A glutamate on the C-terminal helix of the recombination enhancement RecA-dependent nuclease sits at the center of this binding site, surrounded by side chains of a nanobody (VHH). Structures and effects on binding are all computed, not measured, and reflect how a prediction model judges the interface.

Target sequence: MATKAEKEWMNRVSEIGCIVCLNEYGEGSPAEMHHVNAHGMGLRSDNYSVIPLCPAHHRTGGHGVAVHAGKETWEKRFGYEIDLLEQVREILNA

Starting nanobody: DVQLQASGGGSVQAGGSLRLSCVASQNLSPNAVLGWYRQVPGSQRERVALIYKESTRYAGSVEGRFTISRDNAKNSIYLQMNNLKPEDSAVYYCRALGRYSYWGQGTQVTVSS

Computed backbone of the complex, before any changes:
């Protein structure tokens, strides 16, 4: 269950729009929250470790487009999740 | 790969000014977060100034004294440092953060009392 502070953080992240669309095309698009697994496989990421991805880049775009359809290929194309997470955090700090 | 080359460091007495420059080897995305960070030996690297599009933000200890800017035509990021204090002494690093994180090699700033 997300706290009020975590919900507010995720709302601010959402306002950026899809970080992949921003980087690739110059504009963000309506986005979902994608939790970055900073603790490795089998550990839950916290609600501050989220990046905004549109449905296509998050889950529906297939291999090479959606992170859920193949993280390694996705990262080679669009950037590492950890770098994108840091980009999101620095955008909100700027 | 983007390479960042920082310059402009040096030695100055307290109250003085320096201007740091950071030149990128390729065009920097207008949507990248650009910044200056600094580190003293034995401490973690700390955020000094960020610029993202039209927005800038500064560490509280430098606000009012330092100004970050960018020149897209020259692929450059600048940090104007005025009214320098001994506690500003550090290695200063520029950073470009987009789909990947790139760091410059650092430039030493030393402020004497």
């Amino acid at each position: 269950m997300a706290t009020k502070a975590e919900k507010e953080w995720m709302n601010r992240v959402s306002e950026i729009g899809c970080i992949v669309c921003l980087n690739e095309y110059g504009e963000g698009s309506p986005a979902e929250m994608h939790h970055v697994n900073a603790h490795g496989m089998g550990l839950r990421s916290d609600n501050y470790s989220v990046i905004p991805l549109c449905p296509a880049h998050h889950r529906t775009g297939g291999h090479g487009v959606a992170v859920h359809a193949g993280k390694e290929t996705w990262e080679k194309r669009f950037g590492y999740e950890i770098d994108l997470l840091e980009q999101v955090r620095e955008i909100l700090n700027a | 790969d983007v390479q960042l080359q920082a310059s402009g460091g040096g030695s100055v007495q307290a109250g003085g000014s320096l201007r740091l420059s950071c030149v990128a080897s390729q065009n920097l995305s207008p949507n990248a977060v650009l910044g200056w960070y600094r580190q003293v030996p034995g401490s973690q690297r700390e955020r000094v100034a960020l610029i993202y599009k039209e927005s800038t933000r500064y560490a509280g200890s430098v606000e009012g004294r330092f100004t970050i800017s960018r020149d897209n035509a020259k692929n450059s990021i600048y940090l104007q440092m005025n009214n320098l204090k001994p506690e500003d002494s550090a290695v200063y690093y520029c950073r470009a953060l987009g789909r990947y994180s790139y760091w410059g090699q650092g430039t030493q700033v030393t402020v004497s009392s």

Numbering runs sequentially along each chain, not by an antibody scheme. That glutamate, the target's Glu90, starts with a hydrogen bond from the binder's Tyr37 and salt bridges from its Arg47 and Arg95. Every change below is on the binder and is made to the running best, initially the starting nanobody.

## Trial 1: L97I+R99N

In CDR3, Leu97 lies against the target's Glu86, Gln87 and Glu90. Arg99 forms a salt bridge with Glu24, hydrogen-bonds to the Arg77 backbone and contacts Phe78 and Gly79. With L97I+R99N, predicted binding stays about level, and the pair is not kept. Ile97 covers the same helix residues, while the shorter Asn99 only grazes the target, so the salt bridge seems dispensable here.

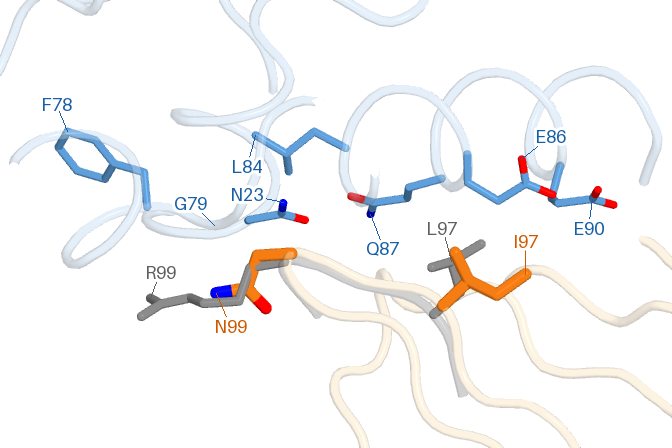
L97I+R99N near the target's Phe78, Gln87 and Glu90, with old side chains gray, new ones orange and target residues blue. The close-ups each come from a single predicted structure, whose polar contacts are dashed; some don't hold up in repeat predictions, and the text doesn't count them.

## Trial 2: S55G+R57N

In CDR2, Ser55 hydrogen-bonds to the backbone of the target's Ala94, and Arg57 to that of Asn93 while touching both residues. This variant's predicted affinity decreases relative to the running best, and it is dropped. No reliable pose emerges. Removing a hydroxyl and shortening its neighbor may loosen the grip on the target's C-terminal end.

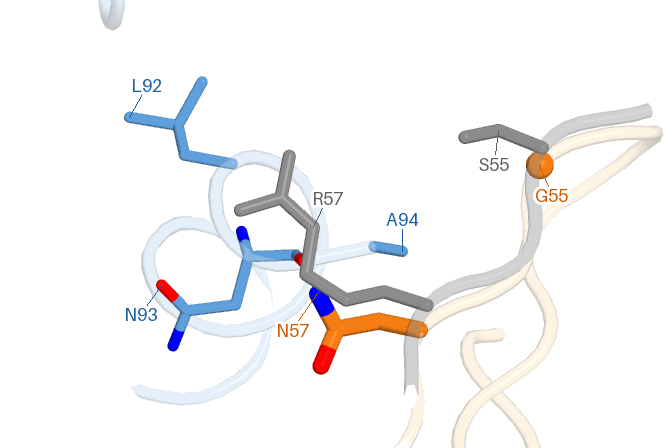
S55G+R57N beside the target's Leu92, Asn93 and Ala94.

## Trial 3: L97F+Y100P

Leu97 rests on the target's helix at Glu86, Gln87 and Glu90, and Tyr100 on Gly79 and Tyr80. As far as modelled binding goes, L97F+Y100P is detrimental, and neither change stays. The model cannot place the variant with confidence. Phenylalanine may crowd the helix, or proline may distort CDR3.

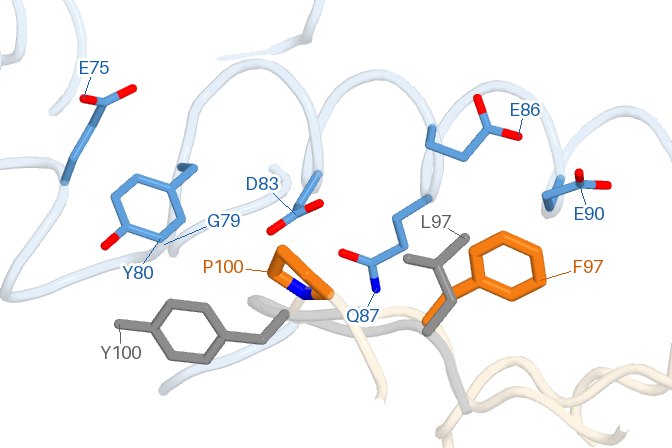
L97F+Y100P laid onto the earlier design's pose, near the target's Gly79, Tyr80, Gln87 and Glu90.

## Trial 4: T56W+R99N

Thr56 in CDR2 only brushes the target's Ala94, while Arg99 reaches Glu24 and the stretch from Arg77 to Gly79. The variant's computed affinity seems about the same as that of the running best, which stands. Trp56 and Asn99 both make only faint contact. The binder's Tyr100 gains a hydrogen bond to the Lys76 backbone and Ser55 loses its bond to Ala94, perhaps an even trade.

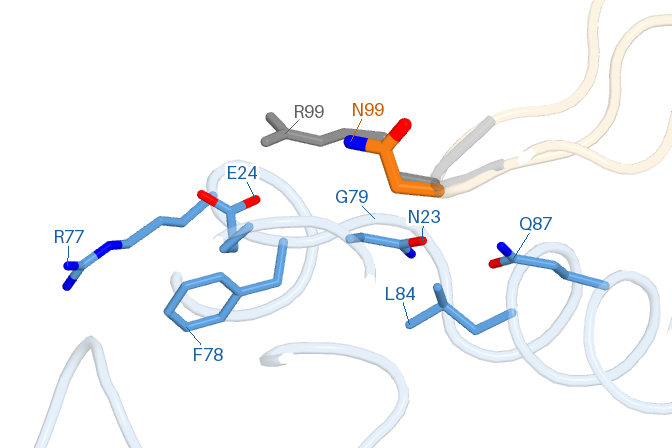
R99N among the target's Asn23, Glu24, Arg77 and Phe78.

## Trial 5: Y52L+Y100D

Tyr52 in CDR2 leans on the target's Ile91, and Tyr100 on Gly79 and Tyr80. Y52L+Y100D leaves the predicted hold on the target looser and is discarded. The pose is uncertain. Both aromatic rings are gone, and aspartate may be unwelcome near the target's acidic Asp83.

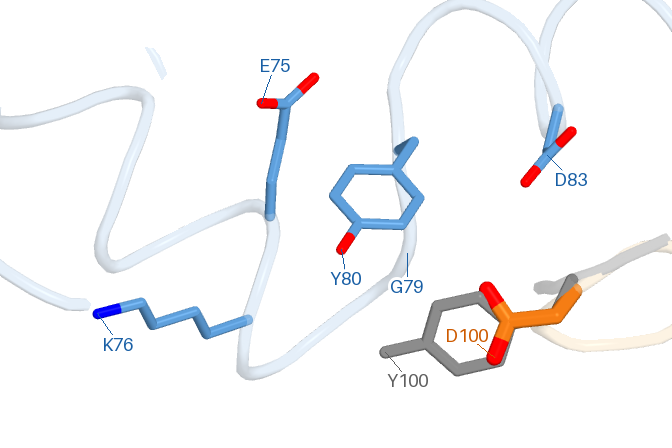
Y100D laid onto the earlier design's pose, near the target's Gly79, Tyr80 and Asp83.

## Trial 6: L97I+G98F

Leu97 contacts the target's Glu86, Gln87 and Glu90, while Gly98 barely reaches Asn23, Asp83, Leu84 and Gln87. In predicted binding, L97I+G98F outperforms the running best and replaces it.

Ile97 keeps the helix contacts, and Phe98 settles against Asn23. The binder's Arg99 trades its hydrogen bond with Arg77 for bonds from its own backbone to Gln87 and the Tyr80 backbone. Tyr100 gains a bond to the Lys76 backbone, and Ser55 loses its bond to Ala94. The ring plausibly fills space that glycine left empty, though neither change is tested alone.

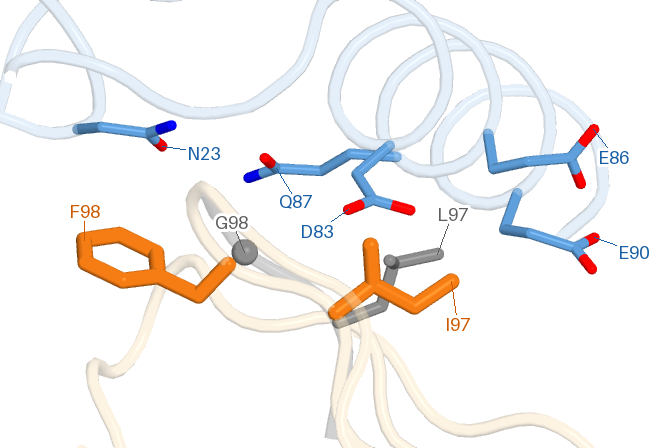
L97I+G98F against the target's Asn23, Glu86, Gln87 and Glu90.

## Trial 7: Y52P+S55R

Tyr52 covers the target's Ile91, and Ser55 now only skims Ala94. With Y52P+S55R, predicted binding goes down, so the pair is set aside. Pro52 touches Ala94 instead of Ile91, and Arg55 finds no lasting partner. The binder's Val33 also leaves Ile91, and Tyr37 and Arg95 lose their bonds to Glu90, suggesting that disturbing CDR2 unsettles the center of the interface.

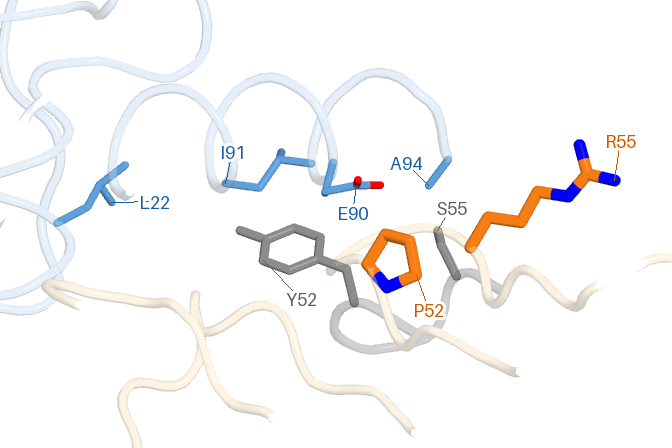
Y52P+S55R near the target's Glu90, Ile91 and Ala94.

## Trial 8: I97S+R99Y

Ile97 sits on the target's Glu86, Gln87 and Glu90. Arg99 pairs with Glu24, contacts Asn23 and Phe78, and bonds through its backbone to Tyr80 and Gln87. This variant's computed affinity falls far below the running best's, and it is rejected. No dependable pose is found. Serine offers the helix little nonpolar surface, and a rigid ring may fit poorly where arginine could bend.

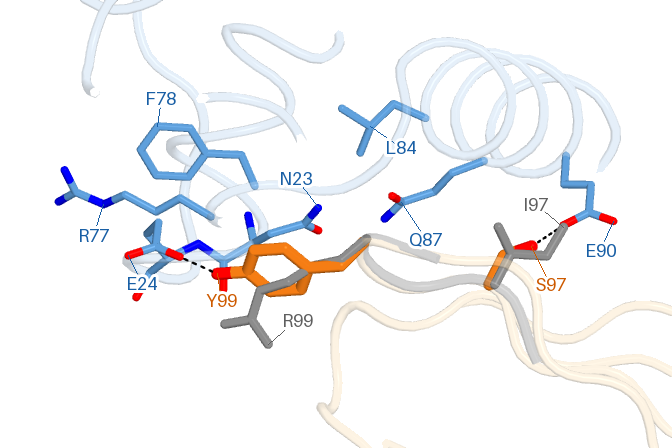
I97S+R99Y near the target's Glu24, Phe78, Gln87 and Glu90.

## Trial 9: V33G+Y52H

Val33 in CDR1 touches the target's Glu90 and Ile91, and Tyr52 shares Ile91 with it. For predicted binding, V33G+Y52H is strongly detrimental and goes no further. The model settles on no clear arrangement. Deleting one side chain and making the other smaller and more polar probably leaves Ile91 poorly covered.

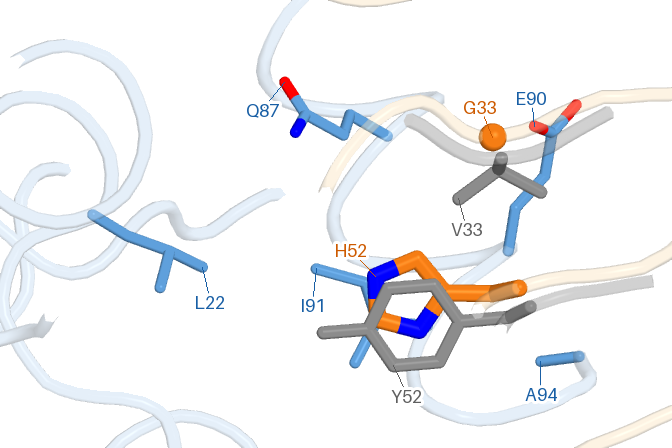
V33G+Y52H around the target's Glu90 and Ile91.

## Trial 10: R99M+Y100N

Arg99 holds the salt bridge to the target's Glu24. Tyr100 lies over Gly79 and Tyr80 and hydrogen-bonds to the backbones of Glu75 and Lys76. The variant's modelled affinity appears lower than that of the running best, which is retained.

Met99 still reaches Asn23, Phe78 and Gln87 but loses the bonds to Glu24 and Tyr80, and Asn100 merely grazes Asp83. The binder's Arg95 also lets go of Glu90. New hydrogen bonds from Asn31 to the Gly26 backbone and Ser55 to the Ala94 backbone apparently do not compensate.

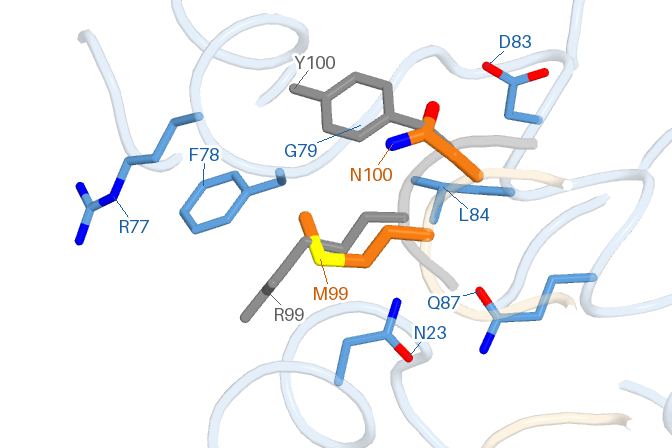
R99M+Y100N near the target's Asn23, Phe78, Gly79 and Asp83.

## Trial 11: V33P+Y100R

Val33 meets the target's Glu90 and Ile91, while Tyr100 contacts Glu75, Lys76, Gly79 and Tyr80. V33P+Y100R leaves the computed hold looser than the running best's and is not adopted. Pro33 keeps valine's contacts and adds Gln87, but Arg100 touches the target only lightly. The binder's Arg99 loses its backbone bonds to Tyr80 and Gln87, so CDR3 may be less well seated, through either change.

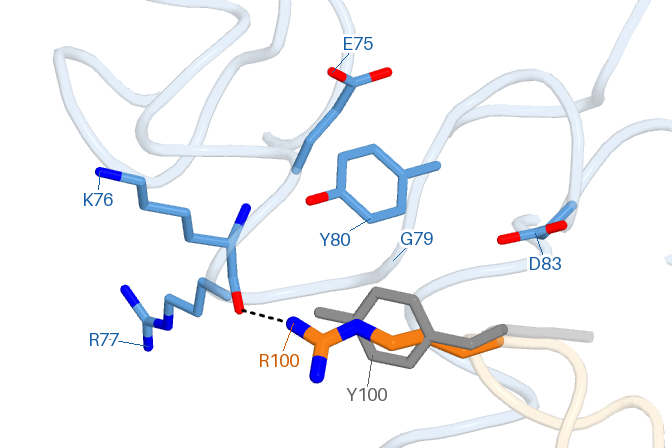
Y100R near the target's Glu75, Lys76, Tyr80 and Asp83.

## Trial 12: R57I+Y100W

Arg57 hydrogen-bonds to the target's Asn93 backbone and touches Ala94, and Tyr100 bonds to the Glu75 and Lys76 backbones. In predicted binding the variant underperforms the running best and is dropped. Ile57 hardly reaches Asn93. Trp100 keeps the Glu75 bond and spreads over Arg77, Gly79 and Tyr80. The cost may lie at the center, where the binder's Val33 leaves Ile91 and Tyr37 and Arg95 lose Glu90.

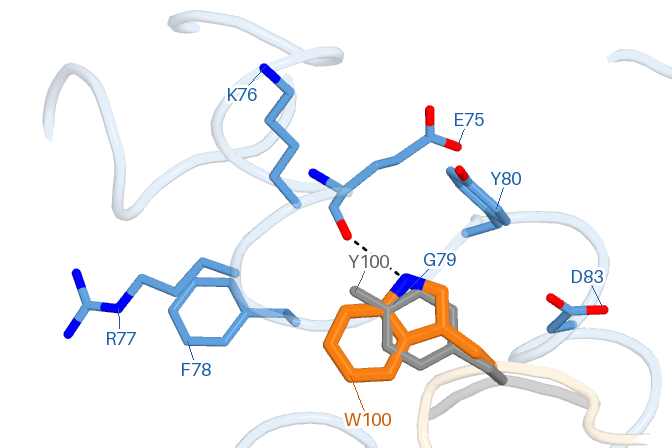
Y100W beside the target's Glu75, Arg77, Gly79 and Tyr80.

## Trial 13: F98Q+R99F

Phe98 rests against the target's Asn23, and Arg99 contacts Asn23, Glu24, Phe78, Tyr80 and Gln87. With F98Q+R99F, predicted binding drops sharply, and the running best stands. The variant has no trustworthy pose. Moving the ring along by one position may both uncover Asn23 and crowd the space arginine occupied.

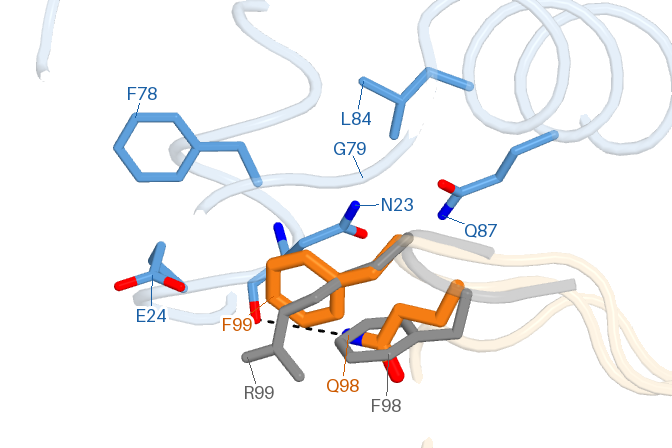
F98Q+R99F near the target's Asn23, Glu24 and Phe78.

## Trial 14: N31T+R57Y

Asn31 in CDR1 lies against the target's Leu22, while Arg57 bonds to the Asn93 backbone and touches Ala94. This variant's predicted affinity increases greatly, and it becomes the running best.

Thr31 stays on Leu22, hydrogen-bonds to Asn23 and bonds through its backbone to Gln87. Tyr57 rests on Ala94 without the Asn93 bond, which therefore seems inessential. Threonine's methyl and hydroxyl plausibly suit a leucine next to an asparagine, and a ring may shield Ala94 well, but the credit cannot be divided.

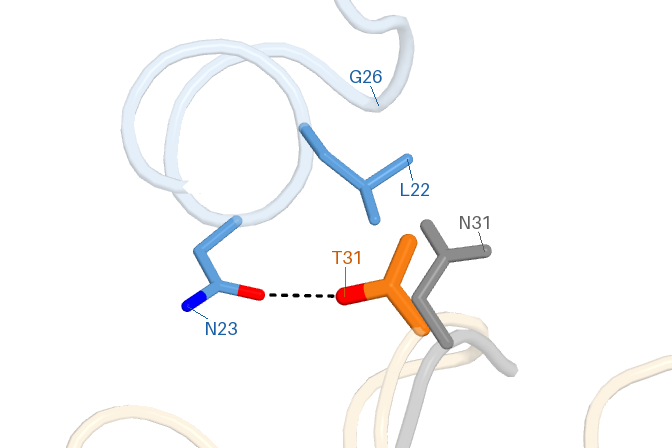
N31T beside the target's Leu22, Asn23 and Gly26.

## Trial 15: R95Y+Y100R

Arg95 in CDR3 forms a salt bridge with the target's Glu90, and Tyr100 contacts Glu75, Lys76, Gly79 and Tyr80. As far as computed binding goes, R95Y+Y100R is beneficial, and both changes are carried forward.

Tyr95 lies against Glu90, and Arg100 against Asp83. The binder's Thr31 gains contact with Gly26 but loses its Gln87 bond, and Ser55 regains its Ala94 bond. Leu50 loses contact with Glu90, and Arg99 its bond to Tyr80. The positive charge may be better placed near Asp83 than beside Glu90, which already has Arg47. Y100R also appears in the weaker variant of trial 11, so any benefit from it probably depends on context.

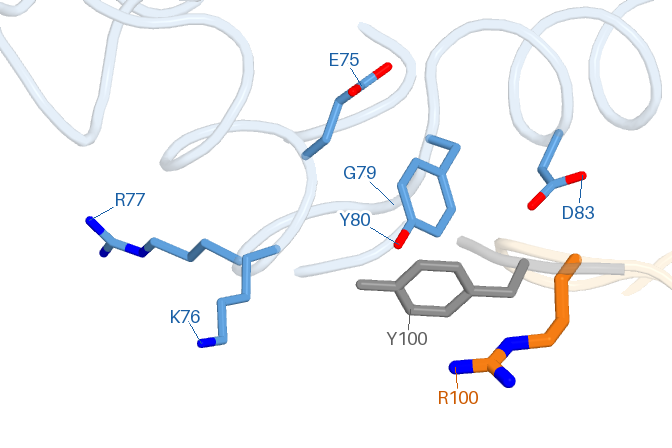
Y100R near the target's Gly79, Tyr80 and Asp83.

## Trial 16: S55D+I97P

Ser55 hydrogen-bonds to the target's Ala94 backbone, and Ile97 sits on Glu86, Gln87 and Glu90. The variant's predicted affinity appears far lower than the running best's, and it is discarded. Its placement is uncertain. Aspartate cannot normally donate a hydrogen bond as serine does, and proline may bend CDR3 away from the helix.

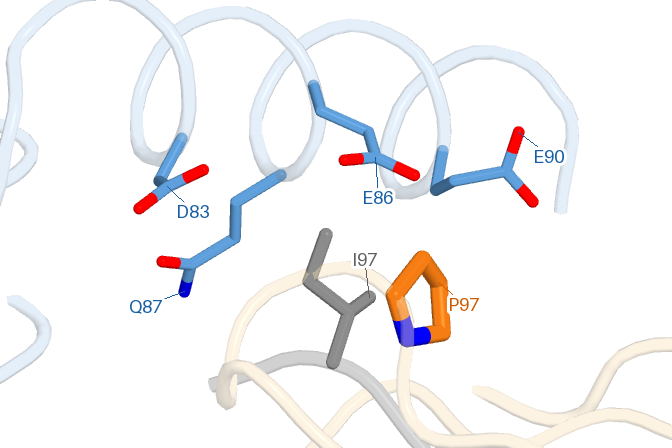
I97P laid onto the earlier design's pose, near the target's Glu86, Gln87 and Glu90.

## Trial 17: V33L+Y52H

Val33 contacts the target's Glu90 and Ile91, with Tyr52 also on Ile91. V33L+Y52H leaves the modelled hold much looser and is not kept. The model offers no convincing pose. Histidine is shared with trial 9, which casts suspicion on it, although position 33 may also accept neither a smaller nor a larger side chain.

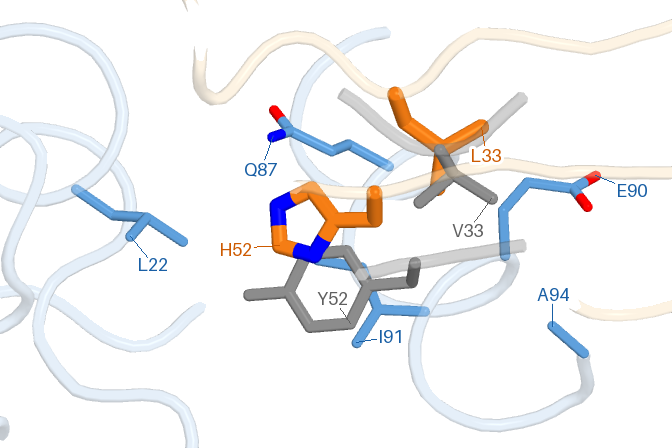
V33L+Y52H around the target's Glu90 and Ile91.

## Trial 18: T56G+I97V

Thr56 just skims the target's Ala94, and Ile97 spans Glu86, Gln87 and Glu90. In predicted binding, T56G+I97V underperforms the running best and is dropped. Val97 no longer reaches Glu86, although the binder's Tyr95 gains a hydrogen bond to it. Gly56 still hardly meets the target, and Ser55 loses its Ala94 bond. Reduced helix coverage or a more flexible CDR2 could be responsible.

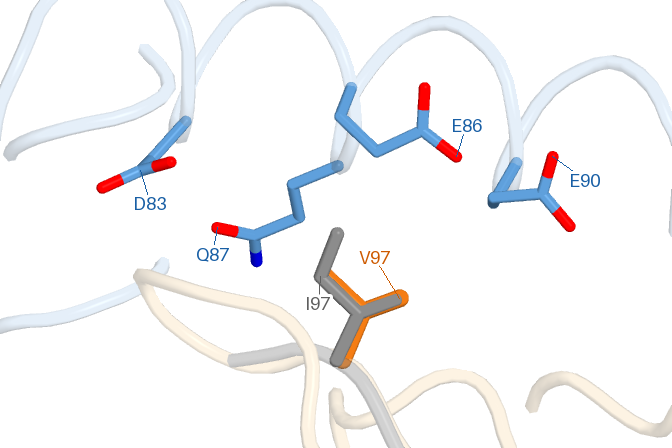
I97V near the target's Glu86, Gln87 and Glu90.

## The best design

The best design comes from trial 15 and carries N31T+R57Y+R95Y+L97I+G98F+Y100R. It has a confidently modelled interface and is predicted to bind far better than the starting nanobody.

Final sequence: DVQLQASGGGSVQAGGSLRLSCVASQNLSPTAVLGWYRQVPGSQRERVALIYKESTYYAGSVEGRFTISRDNAKNSIYLQMNNLKPEDSAVYYCYAIFRRSYWGQGTQVTVSS

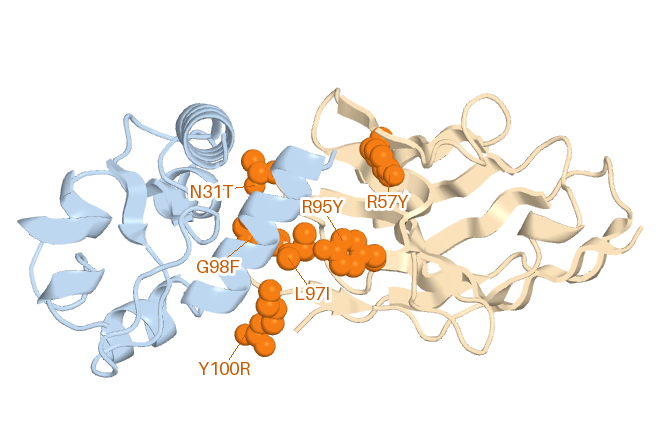
The whole final complex, with the target pale blue, the binder pale orange and side chains that differ from the start as orange spheres.

## What this target wants

The predictions favor a binder that encloses the target's Glu90 and covers Ile91. The binder's Tyr37 and Arg47 supply the hydrogen bond and charge, while Val33, Tyr52, Tyr95 and Ile97 supply close packing. Position 97 does best with a leucine-sized aliphatic side chain.

Around the target's Leu22, Asn23 and Glu24, the favored set is a small threonine at 31, an aromatic ring at 98 and a flexible arginine at 99, though asparagine at 99 is tolerated in the starting design. At the target's Asn93 and Ala94, it is Leu50, a hydrogen-bonding Ser55 and an aromatic Tyr57. Position 100 works as tyrosine over Gly79 and Tyr80 or, together with Tyr95, as arginine against Asp83.

The predictions argue against replacing Val33, Tyr52 or Ser55, shrinking or enlarging 97, putting a ring at 99, and introducing proline or aspartate at the loop positions where they are tried. All changes come in pairs, so these preferences are inferences from combinations.